Editing a nanobody against a Chitinophagaceae peptidylprolyl isomerase

The site on this peptidylprolyl isomerase from Chitinophagaceae mixes two kinds of chemistry. Methionine, leucine and aromatic side chains offer greasy surface to bury, but they lie among acidic groups and loop backbone that need polar partners once water is displaced. A binder, here a nanobody (VHH), has to satisfy both. All structures and binding effects described here are predicted by computer, and none has been measured in a laboratory.

Target sequence, possibly one domain of the protein: MLVANNTIVSLRYVMKNDAGEIMEDNTNTAPYNYLHGSGNLMPALEDAMTGLSKGEAKTFSIADKLLNGIFHFDVIIDDVRPASAKEIASGFPAKKITTDDCGTDCCC

Starting nanobody: QVQLVESGGALVQPGGSLRLSCAASGFSISFARLRWYRQAPGKEREWVAGMRSVPREPSYEDSVKGRFTISRDDARNTVYLQMNSLKPEDTAVYYCNVGYGRDYWGQGTQVTVSS

Predicted structure:
Amino acid sequence: MLVANNTIVSLRYVMKNDAGEIMEDNTNTAPYNYLHGSGNLMPALEDAMTGLSKGEAKTFSIADKLLNGIFHFDVIIDDVRPASAKEIASGFPAKKITTDDCGTDCCC
Amino acid sequence: QVQLVESGGALVQPGGSLRLSCAASGFSISFARLRWYRQAPGKEREWVAGMRSVPREPSYEDSVKGRFTISRDDARNTVYLQMNSLKPEDTAVYYCNVGYGRDYWGQGTQVTVSS
Repeated sequence: MLVANNTIVSLRYVMKNDAGEIMEDNTNTAPYNYLHGSGNLMPALEDAMTGLSKGEAKTFSIADKLLNGIFHFDVIIDDVRPASAKEIASGFPAKKITTDDCGTDCCC
Repeated sequence: QVQLVESGGALVQPGGSLRLSCAASGFSISFARLRWYRQAPGKEREWVAGMRSVPREPSYEDSVKGRFTISRDDARNTVYLQMNSLKPEDTAVYYCNVGYGRDYWGQGTQVTVSS
């Protein structure tokens, strides 16, 4: 499955400014899940990731007007799945099925 | 049952500080774009500060840069706006805006900067 509008994407990334300083890095935490095409991310970032598949990595640079600068991204697509109708309507990923936390039969 | 509740608006003197809070319920802010807007009497509502879901680096309207700081506490599901060095021109109703497929707005909190 490819990253496209109405998919839930699991993203790991490092973001650097033009001086090479790391501004954000989520590679040491759980992947960040988002609804592709929701408008919640930097638009050029969504564009650059469109068409990637699970396990792919990409490096690219984005000039952004809101942040007034050029930013360098290293991204890894950990997973891509279809969004549910509920997720599309809400604009954000449902909590993973592991909101049951322990898989089958667990509390929460 | 999405609910946004702003608080922290007050009357303060020029040069003073306030921290606005926006407590969200019914959803997690960790996935949303976060924004603060303000509306002064007789003016259009204007964007003040924002933070995307990715990247989360904050952005600011030019007149508030260096004075205002947007932040988030995902564990408390709350958005903040720290306002320092307040000026009479900052007098407005401040609105929290959270977007995740749709825009949700709080009812606003009044900030008045006056001697």

Residues are numbered sequentially along each chain, not by an antibody scheme. Each trial edits the parent sequence, meaning the highest-ranking design up to that point, and is compared with it. Edited positions always belong to the binder, whose three variable loops are CDR1, CDR2 and CDR3.

Trial 1. R52N and V54F in CDR2, with Y100N in CDR3, rank far lower than the parent sequence. Binder R52 forms a salt bridge with target D64, V54 nestles among target Y13, Y32, L41 and L45, and Y100 rests against target G91 and F92. The variant has no reliable predicted pose, so its contacts are unknown. Lost charge, a crowded pocket or a missing ring could each be responsible.

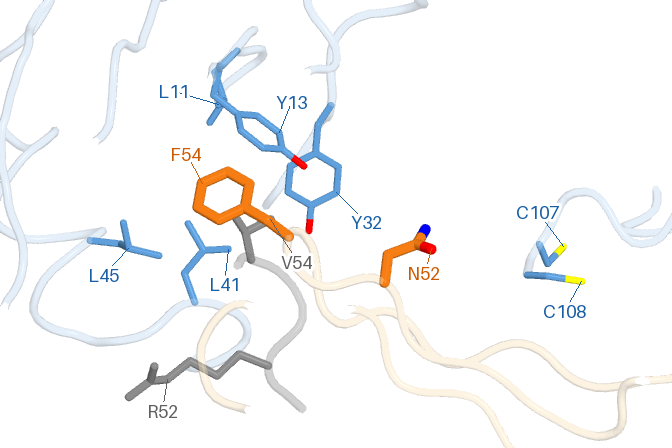
V54F and R52N near target Y13, Y32, L41 and L45, with old side chains gray, new ones orange and target residues blue. Here and below, any dashes link polar atoms that lie close in one sampled model; the text follows the consensus of the predictions, so the two can differ.

Trial 2. With S30Y in CDR1, the design ranks far lower. The serine uses its backbone to hydrogen-bond to target Y32, on a strand. Tyrosine has the same backbone atoms, so that contact does not explain why the variant cannot be placed with confidence. The large ring may disturb the loop's shape.

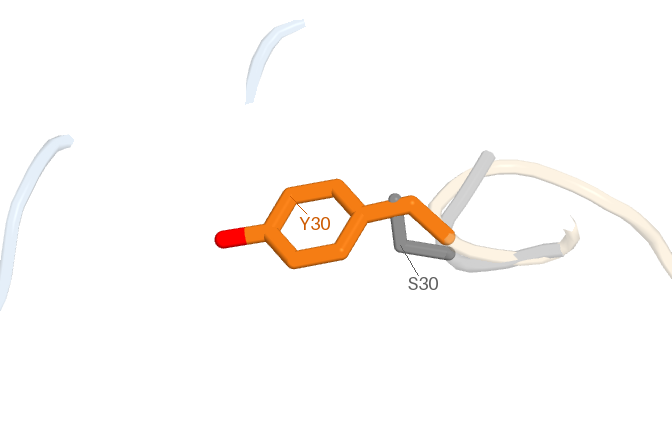
S30Y laid onto the parent's pose, with no target residue close enough to draw.

Trial 3. G101F, in CDR3, ranks far lower. The glycine only grazes target G91, and the phenylalanine variant finds no dependable pose. Glycine can adopt backbone angles that other residues resist and lets chains approach closely, and either property may matter here.

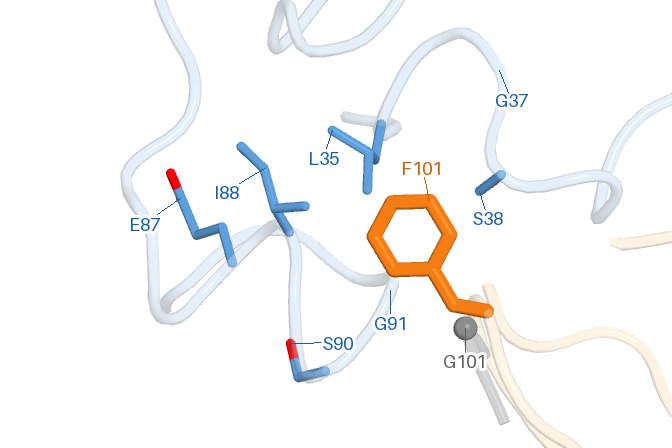
G101F laid onto the parent's pose, near target S38, I88, S90 and G91.

Trial 4. S53G, in CDR2, leaves the ranking about level. The serine lies against target Y32 and N40 and hydrogen-bonds to both. Glycine keeps only the bond between its backbone and that of N40, which suggests that the main chain does the essential work at this position. With no gain, the parent sequence keeps S53.

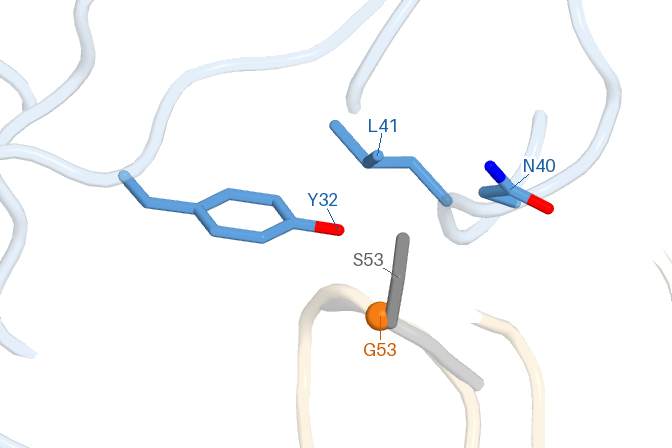
S53G with target Y32, N40 and L41.

Trial 5. The CDR1 edit R33P ranks far lower. The arginine leans on target N40, in a loop, and hydrogen-bonds to it, whereas the proline variant has no trustworthy pose. Proline lacks both arginine's reach and a backbone NH, and it restricts the chain, so it may spoil the local shape as well as the contact.

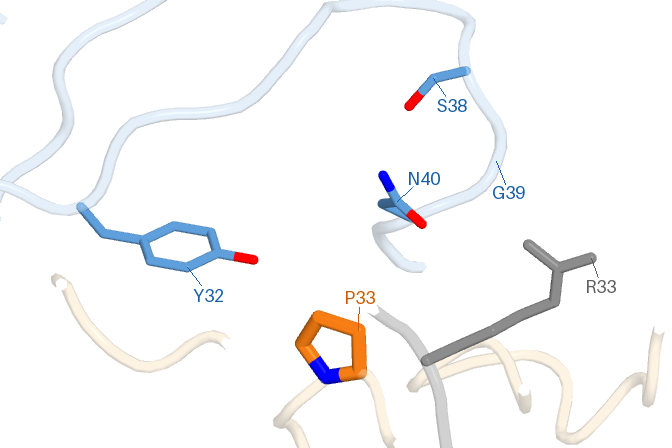
R33P with target Y32, S38, G39 and N40.

Trial 6. Together, S53N and R56I in CDR2 and G99S in CDR3 rank far lower. In the parent sequence, S53 sits against target Y32 and N40, the backbone of R56 bonds to target E24, and G99 brushes target N40. No convincing pose emerges for the variant. Asparagine may be too large at position 53, but the edits cannot be judged separately.

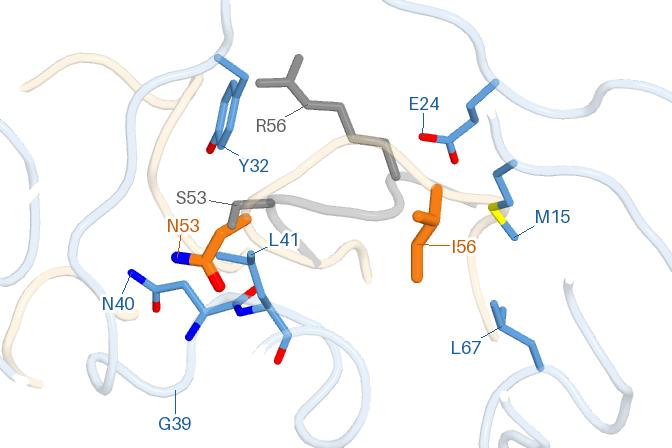
S53N and R56I laid onto the parent's pose, near target E24, Y32, N40 and L41.

Trial 7. Making R102W in CDR3 yields a design that ranks far lower. The arginine has only slight contact with target A89 and S90, in a helix, and with tryptophan the binding position becomes uncertain. So little contact does not account for the result. A flexible, charged side chain may simply suit the edge of the site better than a large ring.

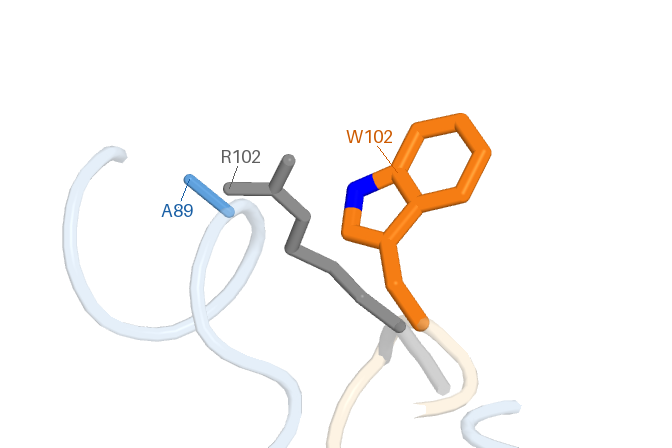
R102W laid onto the parent's pose, near target A89.

Trial 8. R33V in CDR1, P58F in CDR2 and G99P in CDR3 rank far lower as a set. Valine cannot make the side-chain hydrogen bond that R33 offers target N40, while P58 and G99 merely skim target L67 and N40, respectively. The variant has no reliable pose. Removing one proline and adding another could reshape two loops, though no single edit can be blamed.

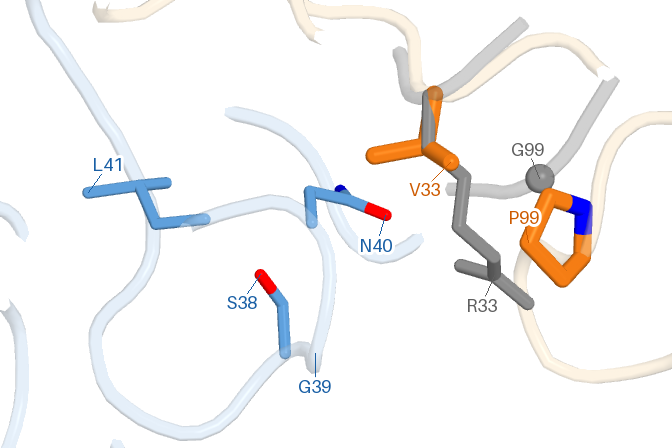
R33V and G99P laid onto the parent's pose, near target S38, G39, N40 and L41.

Trial 9. A design carrying F31Y in CDR1 with R52L and E57P in CDR2 ranks far lower. Binder F31 lies against target Y32 and P93, R52 pairs with target D64, and E57 touches target M23 and L67 while its backbone bonds to target E24. The variant cannot be positioned confidently. Leucine gives up the salt bridge and proline may upset the backbone bond, but their shares are unknown.

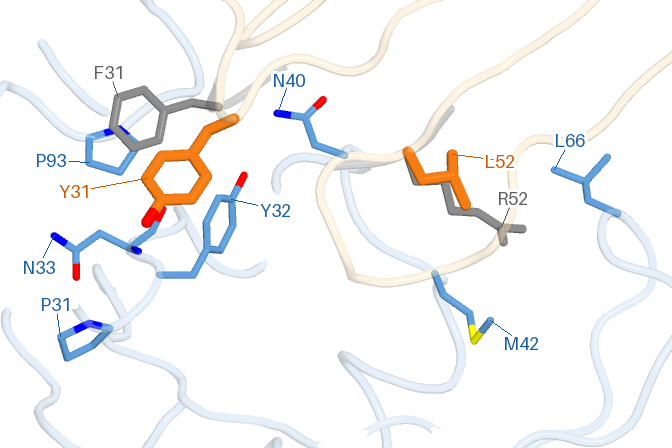
F31Y and R52L laid onto the parent's pose, near target Y32, N40, M42, L66 and P93.

Trial 10. R33Y in CDR1, S59N in CDR2 and G99D in CDR3 rank higher. Like the arginine, Y33 lies against target N40, but it hydrogen-bonds to it through its backbone. N59 keeps the contact with target L66, and D99 lightly touches target N40 and F92. The unedited binder G101 also gains a backbone-to-backbone hydrogen bond with target S90, so CDR3 may be settling more snugly. No edit can be credited alone, and all three are carried into the new parent sequence.

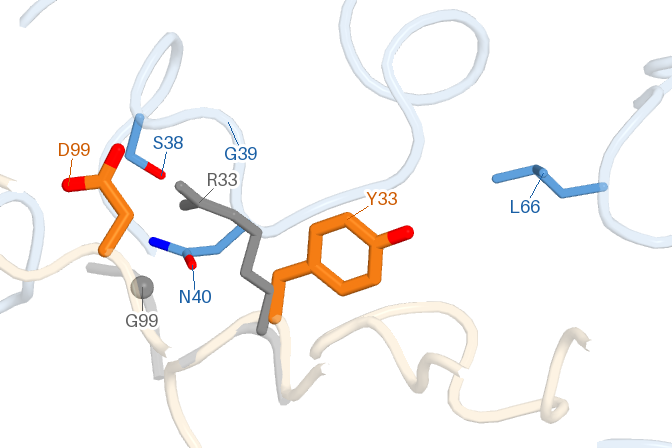
R33Y and G99D with target S38, G39, N40 and L66.

Trial 11. S30F in CDR1, combined with S53Y and V54Y in CDR2, ranks far lower than the updated parent sequence. All three original residues are small and contact target Y32, and V54 also fits among target Y13, L41 and L45. The variant gives no credible pose. Three added rings probably overfill this region, although any one of them might be enough.

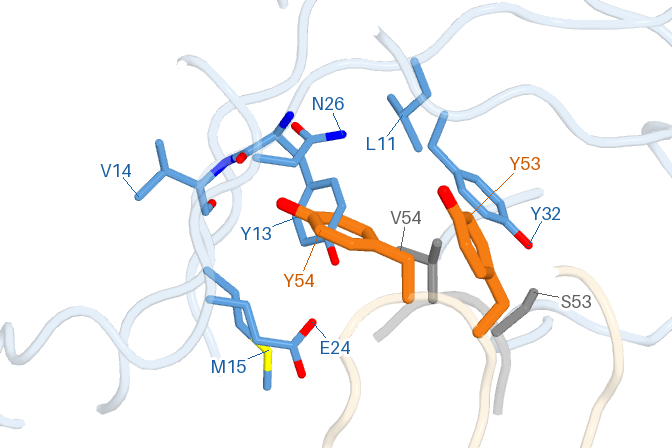
V54Y and S53Y laid onto the parent's pose, near target L11, Y13, M15 and Y32.

Trial 12. With Y33A in CDR1 and R52D and R56F in CDR2, the design ranks far lower. Alanine removes the ring that covers target N40. Binder R52 now contacts target M42 without its earlier salt bridge, and the backbone of R56 still bonds to target E24. The variant's pose is unresolved. Losing two positive charges and adding a negative one may suit this acidic neighbourhood poorly.

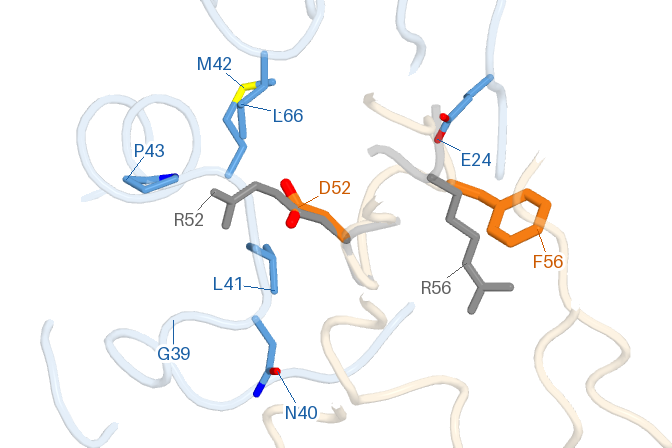
R52D and R56F laid onto the parent's pose, near target E24, N40, M42 and L66.

Trial 13. On its own, P58T in CDR2 ranks far lower. The proline hardly meets target L67, yet the threonine variant has no dependable pose. Direct contact explains little here. Proline's rigidity may instead hold the preceding stretch of CDR2 in its binding shape.

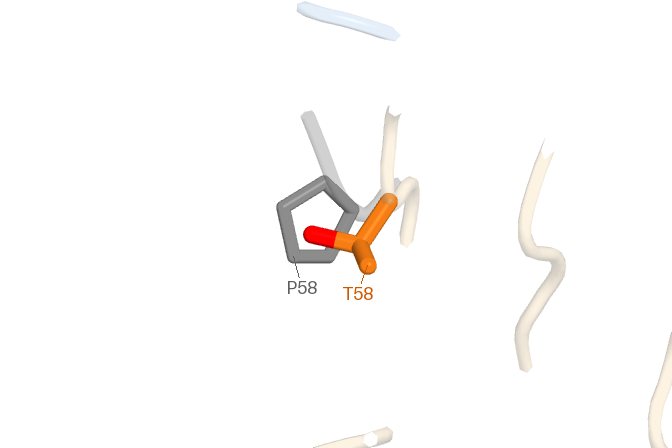
P58T laid onto the parent's pose, with no target residue close enough to draw.

Trial 14. F31Y and Y33E in CDR1, with P55F in CDR2, rank lower, and the nanobody is predicted to bind in a different pose. Binder residue 31 leaves target Y32, F92 and P93 for M15, M42, D64 and F71. Residue 55 moves from target M15, M42 and F73 to L11, Y13, Y32, Y34 and L41, while E33 makes no lasting contact. The rings find new hydrophobic partners, but these apparently do not make up for the original arrangement.

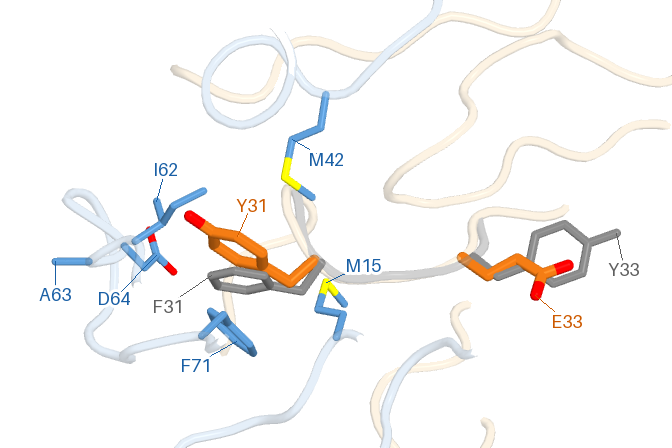
F31Y and Y33E near target M15, M42, D64 and F71, with the old binder laid onto the new pose.

Trial 15. S53T, in CDR2, ranks far lower. Threonine retains the hydroxyl that serine brings to target Y32 and N40 and adds only a methyl group, yet no reliable pose remains. Since glycine is tolerated in trial 4, the likely limit is space: a branched side chain may keep the binder's backbone from reaching that of N40.

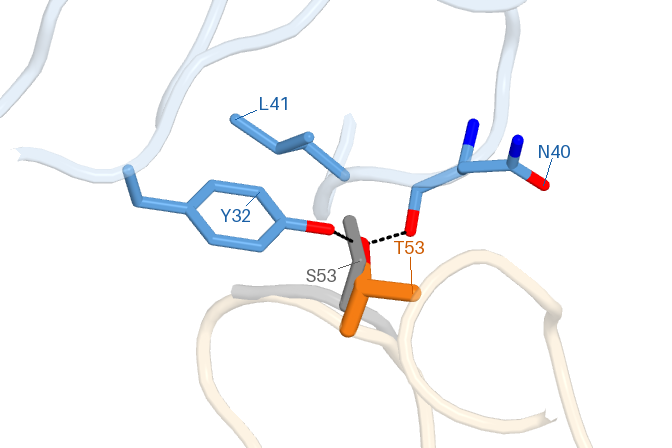
S53T with target Y32, N40 and L41.

Trial 16. The combination of F31E in CDR1, P58T in CDR2 and Y100V in CDR3 ranks far lower. It removes the F31 ring from target Y32, F92 and P93 and the Y100 ring from target S90 and F92, and the variant cannot be placed reliably. P58T alone already causes a large drop, so this trial says little about the other two edits.

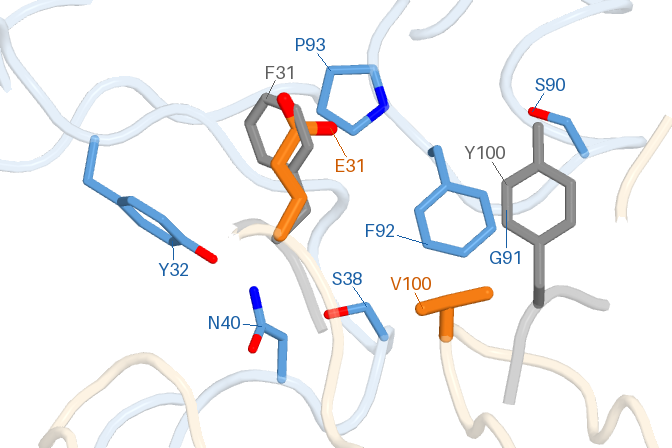
F31E and Y100V with target Y32, S90, F92 and P93.

Trial 17. F31L in CDR1, N59A in CDR2 and Y100F in CDR3 rank far lower. Binder F31 and Y100 both meet target F92, and N59 touches target L66. The replacements are all nonpolar and could in principle suit such partners, but the pose is left uncertain. Shape or lost polar groups may matter, and the trial does not show which.

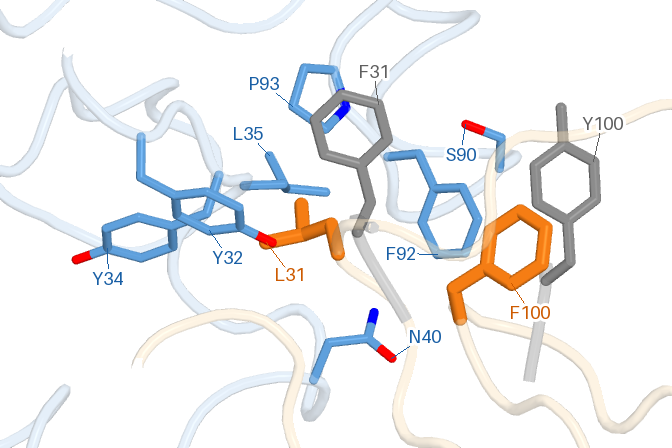
F31L and Y100F laid onto the parent's pose, near target Y32, S90, F92 and P93.

Trial 18. Y100F by itself, in CDR3, ranks far lower. The tyrosine rests against target S90 and F92, and removing just its hydroxyl leaves no trustworthy pose. That hydroxyl has no identified hydrogen bond to the target, so the contacts do not explain the loss. This edit alone could account for the result of trial 17.

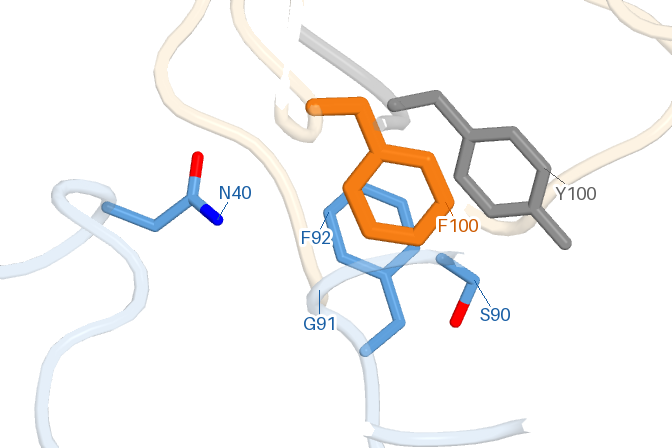
Y100F laid onto the parent's pose, near target N40, S90, G91 and F92.

Trial 19. With E57Q in CDR2, the design ranks far higher. The glutamate touches target M23 and L67 and bonds through its backbone to target E24, but it also holds its negative charge close to that of E24. Glutamine keeps those contacts, adds a side-chain hydrogen bond to E24, and lies against target M15 and E24 too. A neutral amide of similar size appears to turn repulsion into a favorable pairing, and the edit is kept.

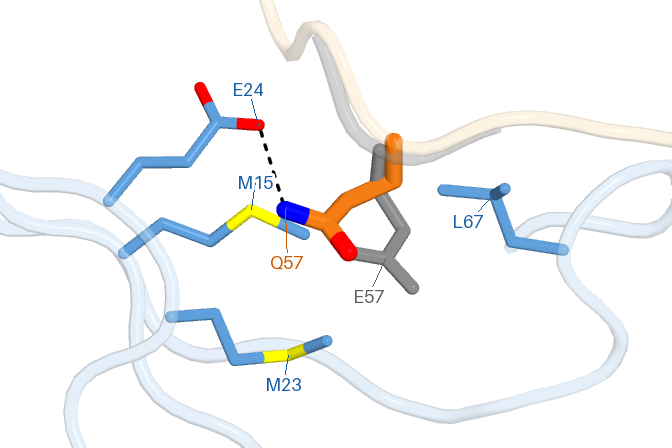
E57Q with target M15, M23, E24 and L67.

The best design overall carries R33Y, E57Q, S59N and G99D. It ranks far higher than the starting nanobody, and its predicted interface is moderately confident.

Final sequence: QVQLVESGGALVQPGGSLRLSCAASGFSISFAYLRWYRQAPGKEREWVAGMRSVPRQPNYEDSVKGRFTISRDDARNTVYLQMNSLKPEDTAVYYCNVDYGRDYWGQGTQVTVSS

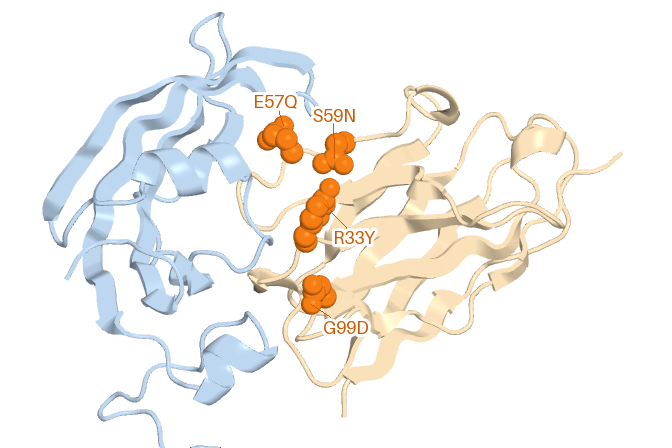
The whole final complex, with the target pale blue, the binder pale orange and the side chains that differ from the start as orange spheres.

For this target, the predictions favor a compact CDR2 that brings its backbone close to the surface. Binder position 53 needs to be very small, serine or glycine, and pairs with the backbone of target N40. V54 fits among target Y13, Y32, L41 and L45 and pairs with the backbone of M42, while P55 covers target M15 and M42. The clearest gain comes from a neutral hydrogen-bond donor, glutamine, in place of an acid at position 57 beside target E24.

Aromatic side chains carry the other side of the modelled interface, with binder F27, F31 and Y100 around target F92 and Y33 against target N40. Position 100 prefers tyrosine to phenylalanine, whereas Y33, N59 and D99 are supported only as a group. The predictions also favor keeping P58 and G101, probably for the loop shapes they allow. They argue against large rings at binder positions 30, 101 and 102, proline at 33, branching at 53, and negative charge next to target E24.